# A nanobody against a Nocardioides DUF6504 protein

A glutamate, with its negatively charged side chain, sits on a strand of the DUF6504 domain-containing protein from Nocardioides, the target of this nanobody series. Every structure here is a prediction, and each binding outcome is calculated from those models rather than measured.

Target sequence: MVRYDDPVEVRTGTGGQEGPAQFLWRGRLWKVKEVLERRSQELPRRELWRVAAGRGRLDQGGRPADVFELAHDLRVGRWQLLGAGSGVGE

Starting nanobody: EVQLVESGGGLVQPGRSLTLSCAASGFTSGFYMDGWYRQAPGKQRELVAAIGGVVTFYADSVKGRFTISRDNAKNSIYLQMNSLRPEDTALYYCARTIFGPDTTTTVWGQGTQVTVSS

Folding the sequences together gives this model.
């Protein structure tokens, strides 16, 4: 897992699904396929999300989706990308 | 249906600046990203800069020199290009990528040529 601290644009789910559904990182769209873990962090105050996400073709081409770690600062409504699988951010 | 028209390209000397403009017509609802791409002769088209709602991204080759911005009142996207170099010579395209539930659609402009030469 490569560590980052990048702001990201996130669209959350609708229709009773909570959490990140799509995010823009480094000029690319990532679609969340599965939420692997969700937990609250108190210091700093935010929600942490571990997700499997892909760019469509990766999910259908036989490769597993890449893993990402996202943080949501609920006070200001901003998201950060904290981690991504090796080679994804290059 | 959105349409994009670029302008502002031209021939400039190294070290000079240009501002590219992209006029968007039509309305886009939902989640989308605007971006500037470029294609030099013999090379693949590459992303130069992108802007979502407020988050921006820049290719490493242009960081610190190029700035993307959007004026929602004018439906326009801009690329300020400073400290231009000969390797920035390319056809520059504006694009909007619209994220649907099942598909992603990209709308492209026609392109504007930037040539940086002595």
């Amino acid at each position: 897992m490569v560590r980052y601290d990048d702001p990201v644009e996130v669209r959350t789910g609708t229709g009773g699904q909570e959490g990140p559904a799509q995010f823009l990182w480094r000029g690319r769209l990532w679609k969340v396929k599965e939420v692997l873990e969700r937990r609250s962090q108190e210091l700093p105050r935010r929600e942490l999300w571990r997700v499997a996400a892909g760019r469509g073709r990766l999910d259908q081409g036989g490769r597993p989706a890449d893993v990402f770690e996202l943080a949501h600062d609920l006070r200001v409504g901003r998201w950060q990308l904290l981690g991504a699988g090796s080679g994804v951010g290059e | 249906e959105v349409q994009l028209v670029e302008s502002g390209g031209g021939l400039v000397q190294p070290g000079r600046s240009l501002t590219l403009s992209c006029a968007a017509s039509g309305f886009t609802s939902g989640f989308y990203m605007d971006g500037w791409y470029r294609q030099a002769p013999g090379k693949q088209r590459e992303l130069v800069a992108a802007i979502g709602g407020v988050v921006t991204f820049y290719a490493d080759s242009v960081k610190g020199r190029f700035t993307i911005s959007r004026d929602n009142a004018k439906n326009s996207i801009y690329l300020q290009m400073n400290s231009l170099r000969p390797e920035d010579t390319a056809l520059y395209y504006c694009a909007r990528t619209i994220f649907g539930p099942d598909t992603t659609t990209t709308v492209w402009g026609q392109g504007t040529q930037v040539t940086v030469s002595s």

Residues are numbered sequentially along each chain, not by an antibody scheme, and the target's glutamate is Glu9. Each variant carries one substitution in the binder and is compared with the baseline, the best design up to that point.

## Positions 55 and 99 in CDR2 and CDR3

The starting nanobody has no reliable placement on the target, so its contacts are unknown. What does Val55Tyr in CDR2 do?

It is predicted to impair binding. The variant cannot be placed reliably either, so no contacts explain the cost of the aromatic ring.

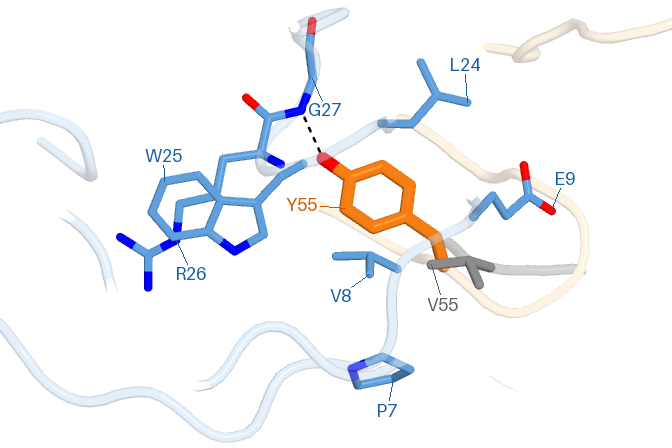
Val55Tyr, with the old side chain in gray, the new one in orange, and target residues including Pro7, Glu9 and Leu24 in blue. Here and below, any dashes link polar atoms that lie close in one sampled model; the text counts only contacts that most of the models share.

Phe99 in CDR3 likewise has no known partners. How does Phe99Tyr, which adds a hydroxyl, compare?

Predicted affinity is lower. The complex remains uncertain, leaving the reason open.

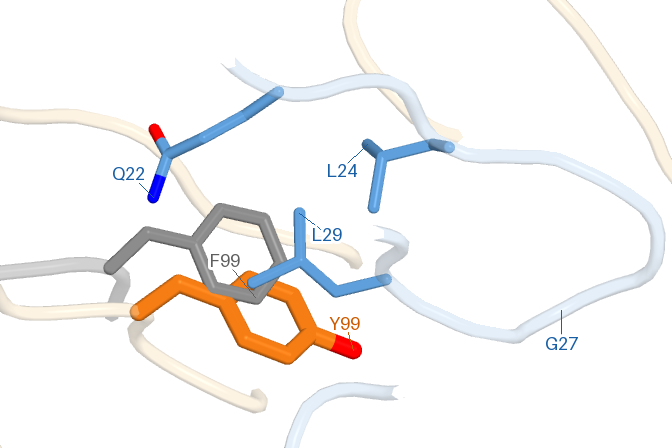
Phe99Tyr with target residues Gln22, Leu24, Gly27 and Leu29.

What if Val55Asn replaces the unplaced valine with a small polar amide?

This is predicted to impair binding, again with no trustworthy pose to show why.

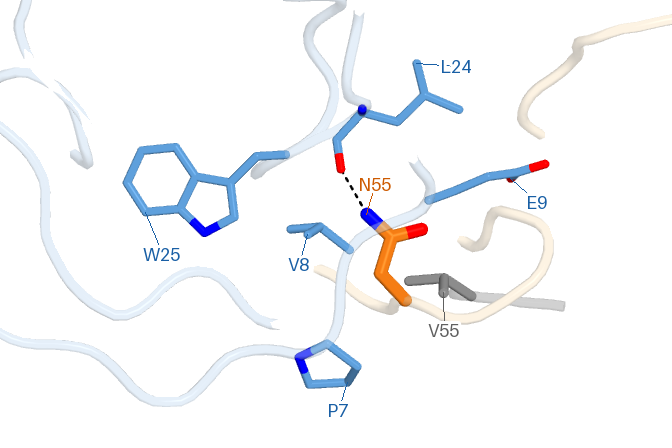
Val55Asn with target residues Pro7, Val8, Glu9, Leu24 and Trp25.

How does the same baseline respond to a larger ring in CDR3, Phe99Trp?

Predicted affinity is about the same. The nanobody still finds no definite position, and the starting design remains the baseline.

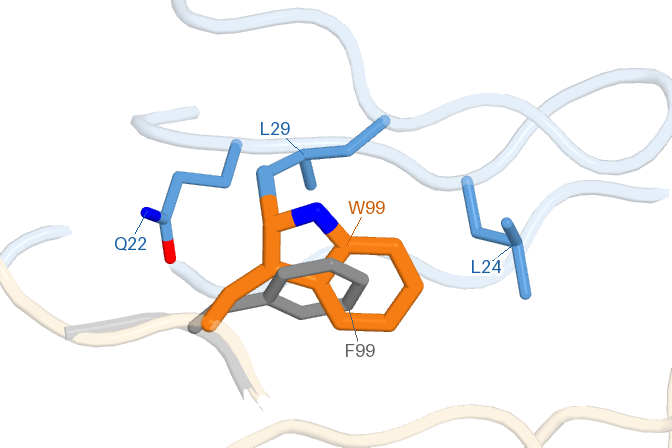
Phe99Trp with target residues Gln22, Leu24 and Leu29.

## The CDRs and the target's strands

Phe31 in CDR1 also lacks assignable contacts. What follows from Phe31Trp?

Predicted affinity is far higher, and this variant becomes the baseline. The nanobody now adopts a defined pose, with Trp31 hydrogen bonding to target Glu9 and lying against Glu9, Arg11, Gln22, Phe23 and Leu29. The indole probably suits this patch of strands because it offers both a broad face and an NH donor, which phenylalanine lacks.

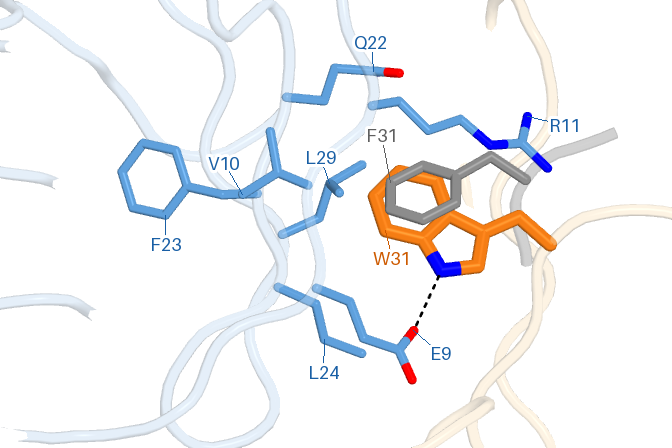
Phe31Trp with target residues including Glu9, Arg11, Gln22, Phe23 and Leu29.

Gly52 in CDR2 just grazes target Glu9 and Leu24. What is the effect of Gly52Ala?

The substitution is predicted to impair binding. Alanine makes equally faint contact, while binder Trp31 and the Gly53 backbone lose their hydrogen bonds to Glu9. Target Leu24 gains contact with Trp31 but loses it with binder Met33. The added methyl may nudge the loop out of alignment.

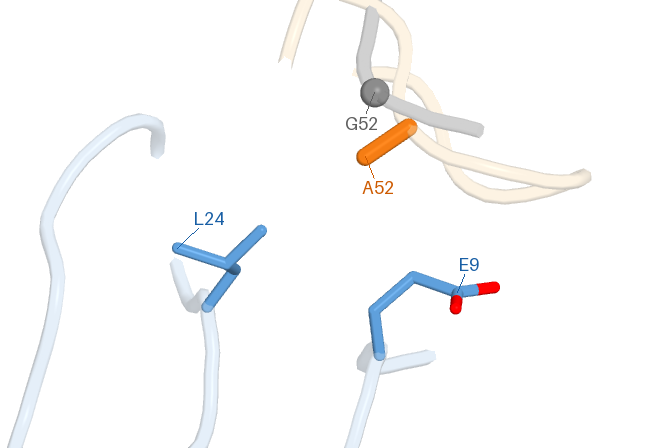
Gly52Ala with target residues Glu9 and Leu24.

Binder Phe99 rests on target Leu24 and Leu29. How does Phe99Met fare?

Predicted affinity is lower. Methionine keeps Leu29 and trades Leu24 for Gln22. The backbone of binder Pro101 gains a hydrogen bond to target Lys31, but Trp31 loses its bond to Glu9. A flexible chain seems to bridge the leucines less well than a phenyl ring.

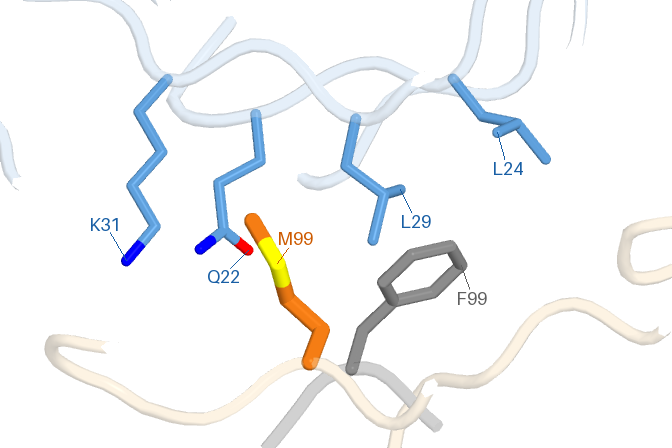
Phe99Met with target residues Gln22, Leu24, Leu29 and Lys31.

Binder Trp31 covers the strand patch and hydrogen bonds to target Glu9. What happens with Trp31Glu?

It is predicted to impair binding severely, and the defined pose disappears. Glutamate removes the ring and the donor, and would probably repel Glu9.

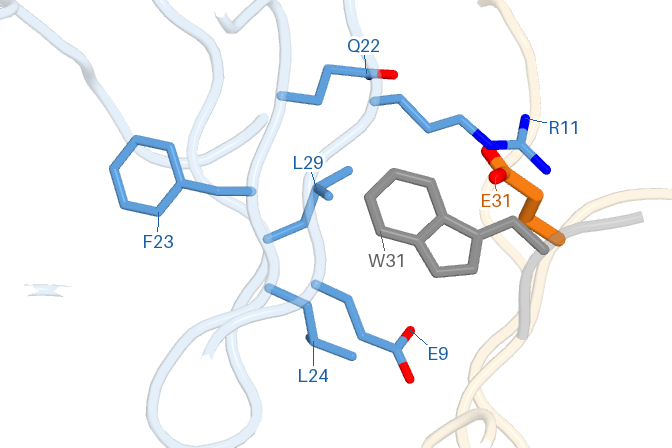
Trp31Glu laid onto the earlier pose, with target residues including Glu9, Arg11 and Phe23.

In the current baseline, binder Val55 touches target Pro7, Val8 and Glu9. What does Val55Met do?

It is predicted to improve binding and is carried forward with Trp31. Met55 reaches target Leu24, Arg26 and Gly27, and its backbone hydrogen bonds to Glu9. Binder Val54 picks up Pro7 and Val8, and Trp31 adds Leu24. A long, flexible, nonpolar chain may fit where tyrosine and asparagine do not, although those were tried before Trp31 was present.

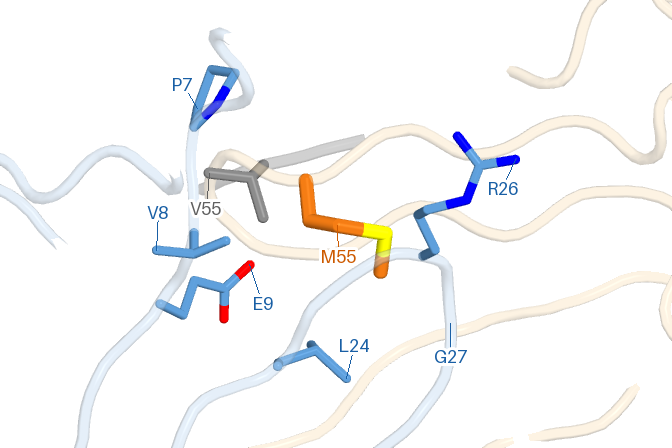
Val55Met with target residues including Pro7, Glu9, Leu24, Arg26 and Gly27.

Binder Trp31 now spans target Glu9, Arg11, Gln22, Phe23, Leu24 and Leu29. How does another aromatic, in Trp31Tyr, compare?

The variant has lower predicted affinity. The nanobody docks differently, with Tyr31 against target Lys33, Glu34, Ala52, Arg63 and Ala65. The smaller ring, with its differently placed donor, apparently cannot hold the original site.

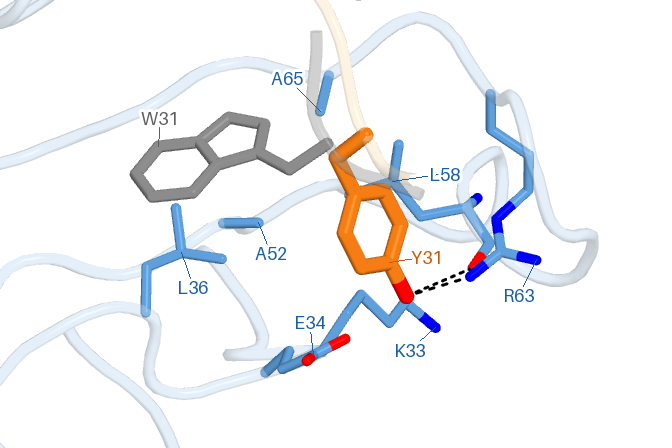
Trp31Tyr with the old binder laid onto the new pose, near target residues including Lys33, Glu34 and Arg63.

## Along CDR2

Binder Val54 lies against target Pro7, Val8 and Glu9, with a backbone hydrogen bond to Glu9. What comes of Val54Glu?

Predicted affinity is far lower. The backbone bond survives, but the packing at position 54 is gone. Neighbouring Met55 shifts onto Pro7 and Glu9, giving up Leu24, Gly27 and its own backbone bond to Glu9. A carboxylate is probably a poor match for a nonpolar patch beside another acid.

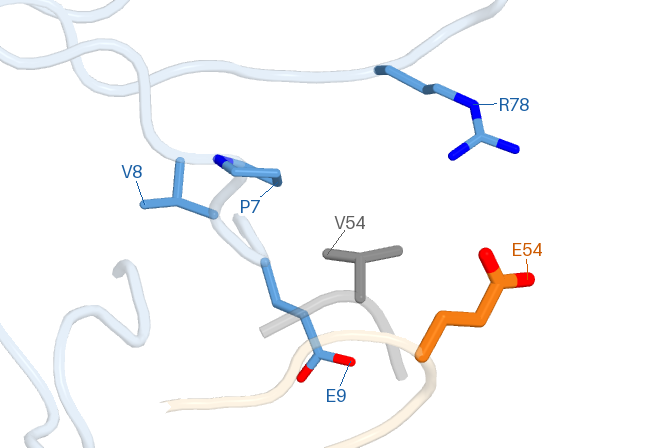
Val54Glu with target residues Pro7, Val8, Glu9 and Arg78.

Binder Phe57 leans on target Arg26. What is the result of Phe57Glu?

A large impairment of binding is predicted. Instead of pairing with the arginine, Glu57 ends up in a different pose, touching target Gly85 and hydrogen bonding to Ser86 and the Met1 backbone. This suggests that a ring suits Arg26 better than an opposite charge does.

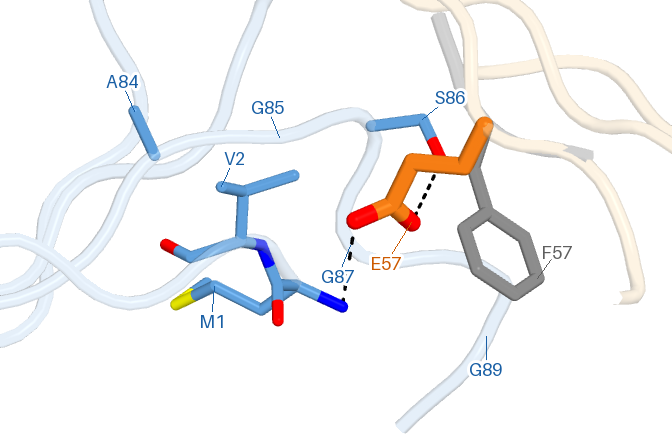
Phe57Glu with the old binder laid onto the new pose, near target residues including Met1, Gly85 and Ser86.

Binder Gly53 hydrogen bonds through its backbone to target Glu9. How does Gly53Lys fare?

Predicted affinity is higher, so Lys53 joins the baseline. The same backbone bond remains and no new contact explains the gain. Longer-range attraction to Glu9 is plausible, though no salt bridge appears.

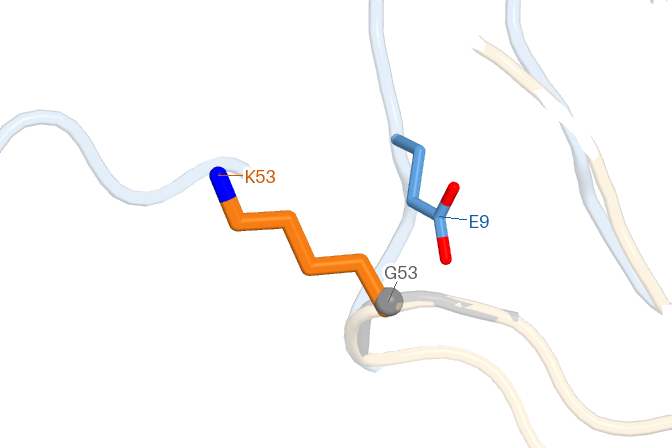
Gly53Lys with target residue Glu9.

## The rim and centre of the site

Pro101 in CDR3 only brushes target Arg11 and Gln22. What does Pro101Gln do?

Predicted binding is essentially unchanged, and proline stays. Glutamine skims the same residues, suggesting that this side chain contributes little.

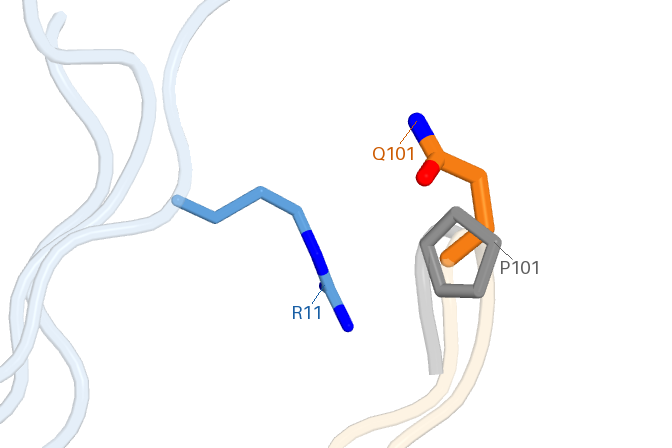
Pro101Gln with target residue Arg11.

With binder Phe57 still against target Arg26, what is the effect of Phe57Tyr?

Predicted affinity holds about level, and the baseline keeps phenylalanine. Tyrosine also rests on Arg26, so the ring appears to matter and the hydroxyl to be tolerated.

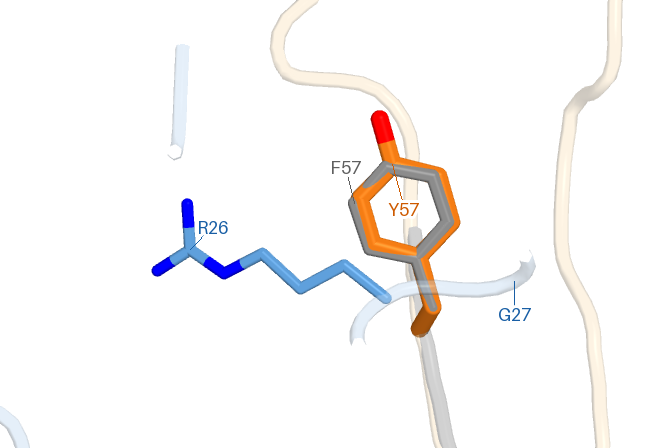
Phe57Tyr with target residues Arg26 and Gly27.

Binder Trp31 retains its strand contacts and its hydrogen bond to target Glu9. How does Trp31Tyr behave with Lys53 present?

It is predicted to impair binding greatly. This time no reliable pose emerges, which supports the inference that the site depends on the indole's size and donor geometry.

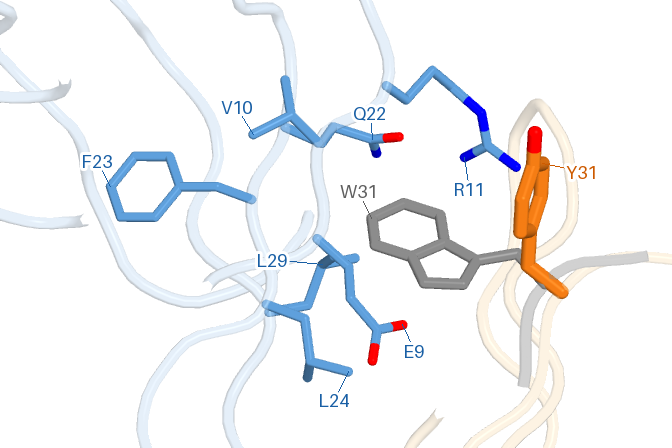
Trp31Tyr laid onto the earlier pose, with target residues including Glu9, Arg11 and Phe23.

Binder Gly52 now makes only glancing contact with target Glu9. What happens with Gly52Asp?

Predicted affinity is much lower. Asp52 presses on target Glu9 and Leu24, bringing like charges together. Binder Val54 and Met55 lose their backbone bonds to Glu9, Met55 leaves Leu24 and picks up target Asp6 and Pro7, and Lys53 settles against Glu9. Since alanine also lowers predicted affinity, limited room is a likely cause, compounded here by repulsion.

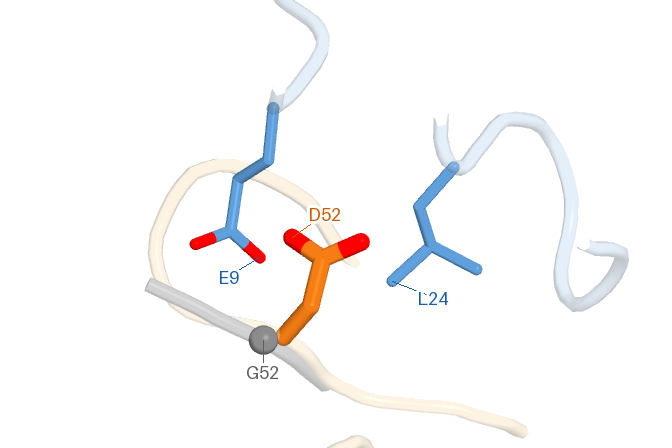
Gly52Asp with target residues Glu9 and Leu24.

## The whole interface

The best design combines Phe31Trp, Gly53Lys and Val55Met. Its interface is modelled with confidence, and its predicted affinity is far higher than that of the start.

Final sequence: EVQLVESGGGLVQPGRSLTLSCAASGFTSGWYMDGWYRQAPGKQRELVAAIGKVMTFYADSVKGRFTISRDNAKNSIYLQMNSLRPEDTALYYCARTIFGPDTTTTVWGQGTQVTVSS

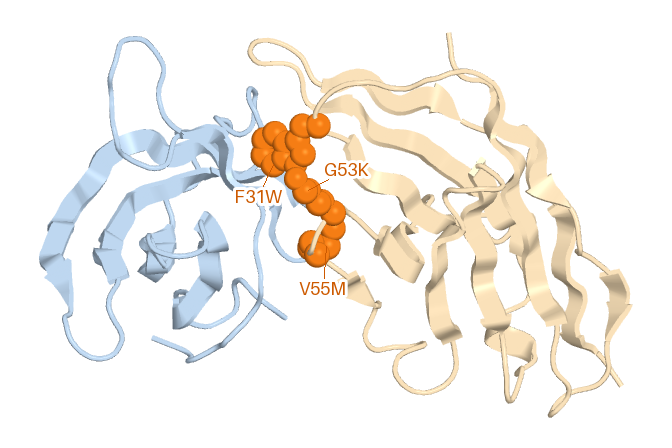
The final complex, with the target in pale blue, the binder in pale orange, and side chains that differ from the start as orange spheres.

The predictions favor tryptophan at binder position 31, covering the target's strands and hydrogen bonding to Glu9. The CDR2 backbone from 53 to 55 also bonds to Glu9. Here the preferred residues are glycine at 52, lysine at 53, nonpolar valine at 54 against Pro7 and Val8, and methionine at 55 reaching Leu24, Arg26 and Gly27.

They also favor phenylalanine or tyrosine at 57 against target Arg26, and phenylalanine at 99 across Leu24 and Leu29. Binder Met33 adds packing on Leu24 and Gly27, while the CDR3 backbone bonds to target Arg11 through Phe99 and Gly100, and to Arg57 through Asp102. The models argue against a smaller ring at 31, added bulk at 52, methionine or tyrosine at 99, and especially acidic side chains at 31, 52, 54 or 57.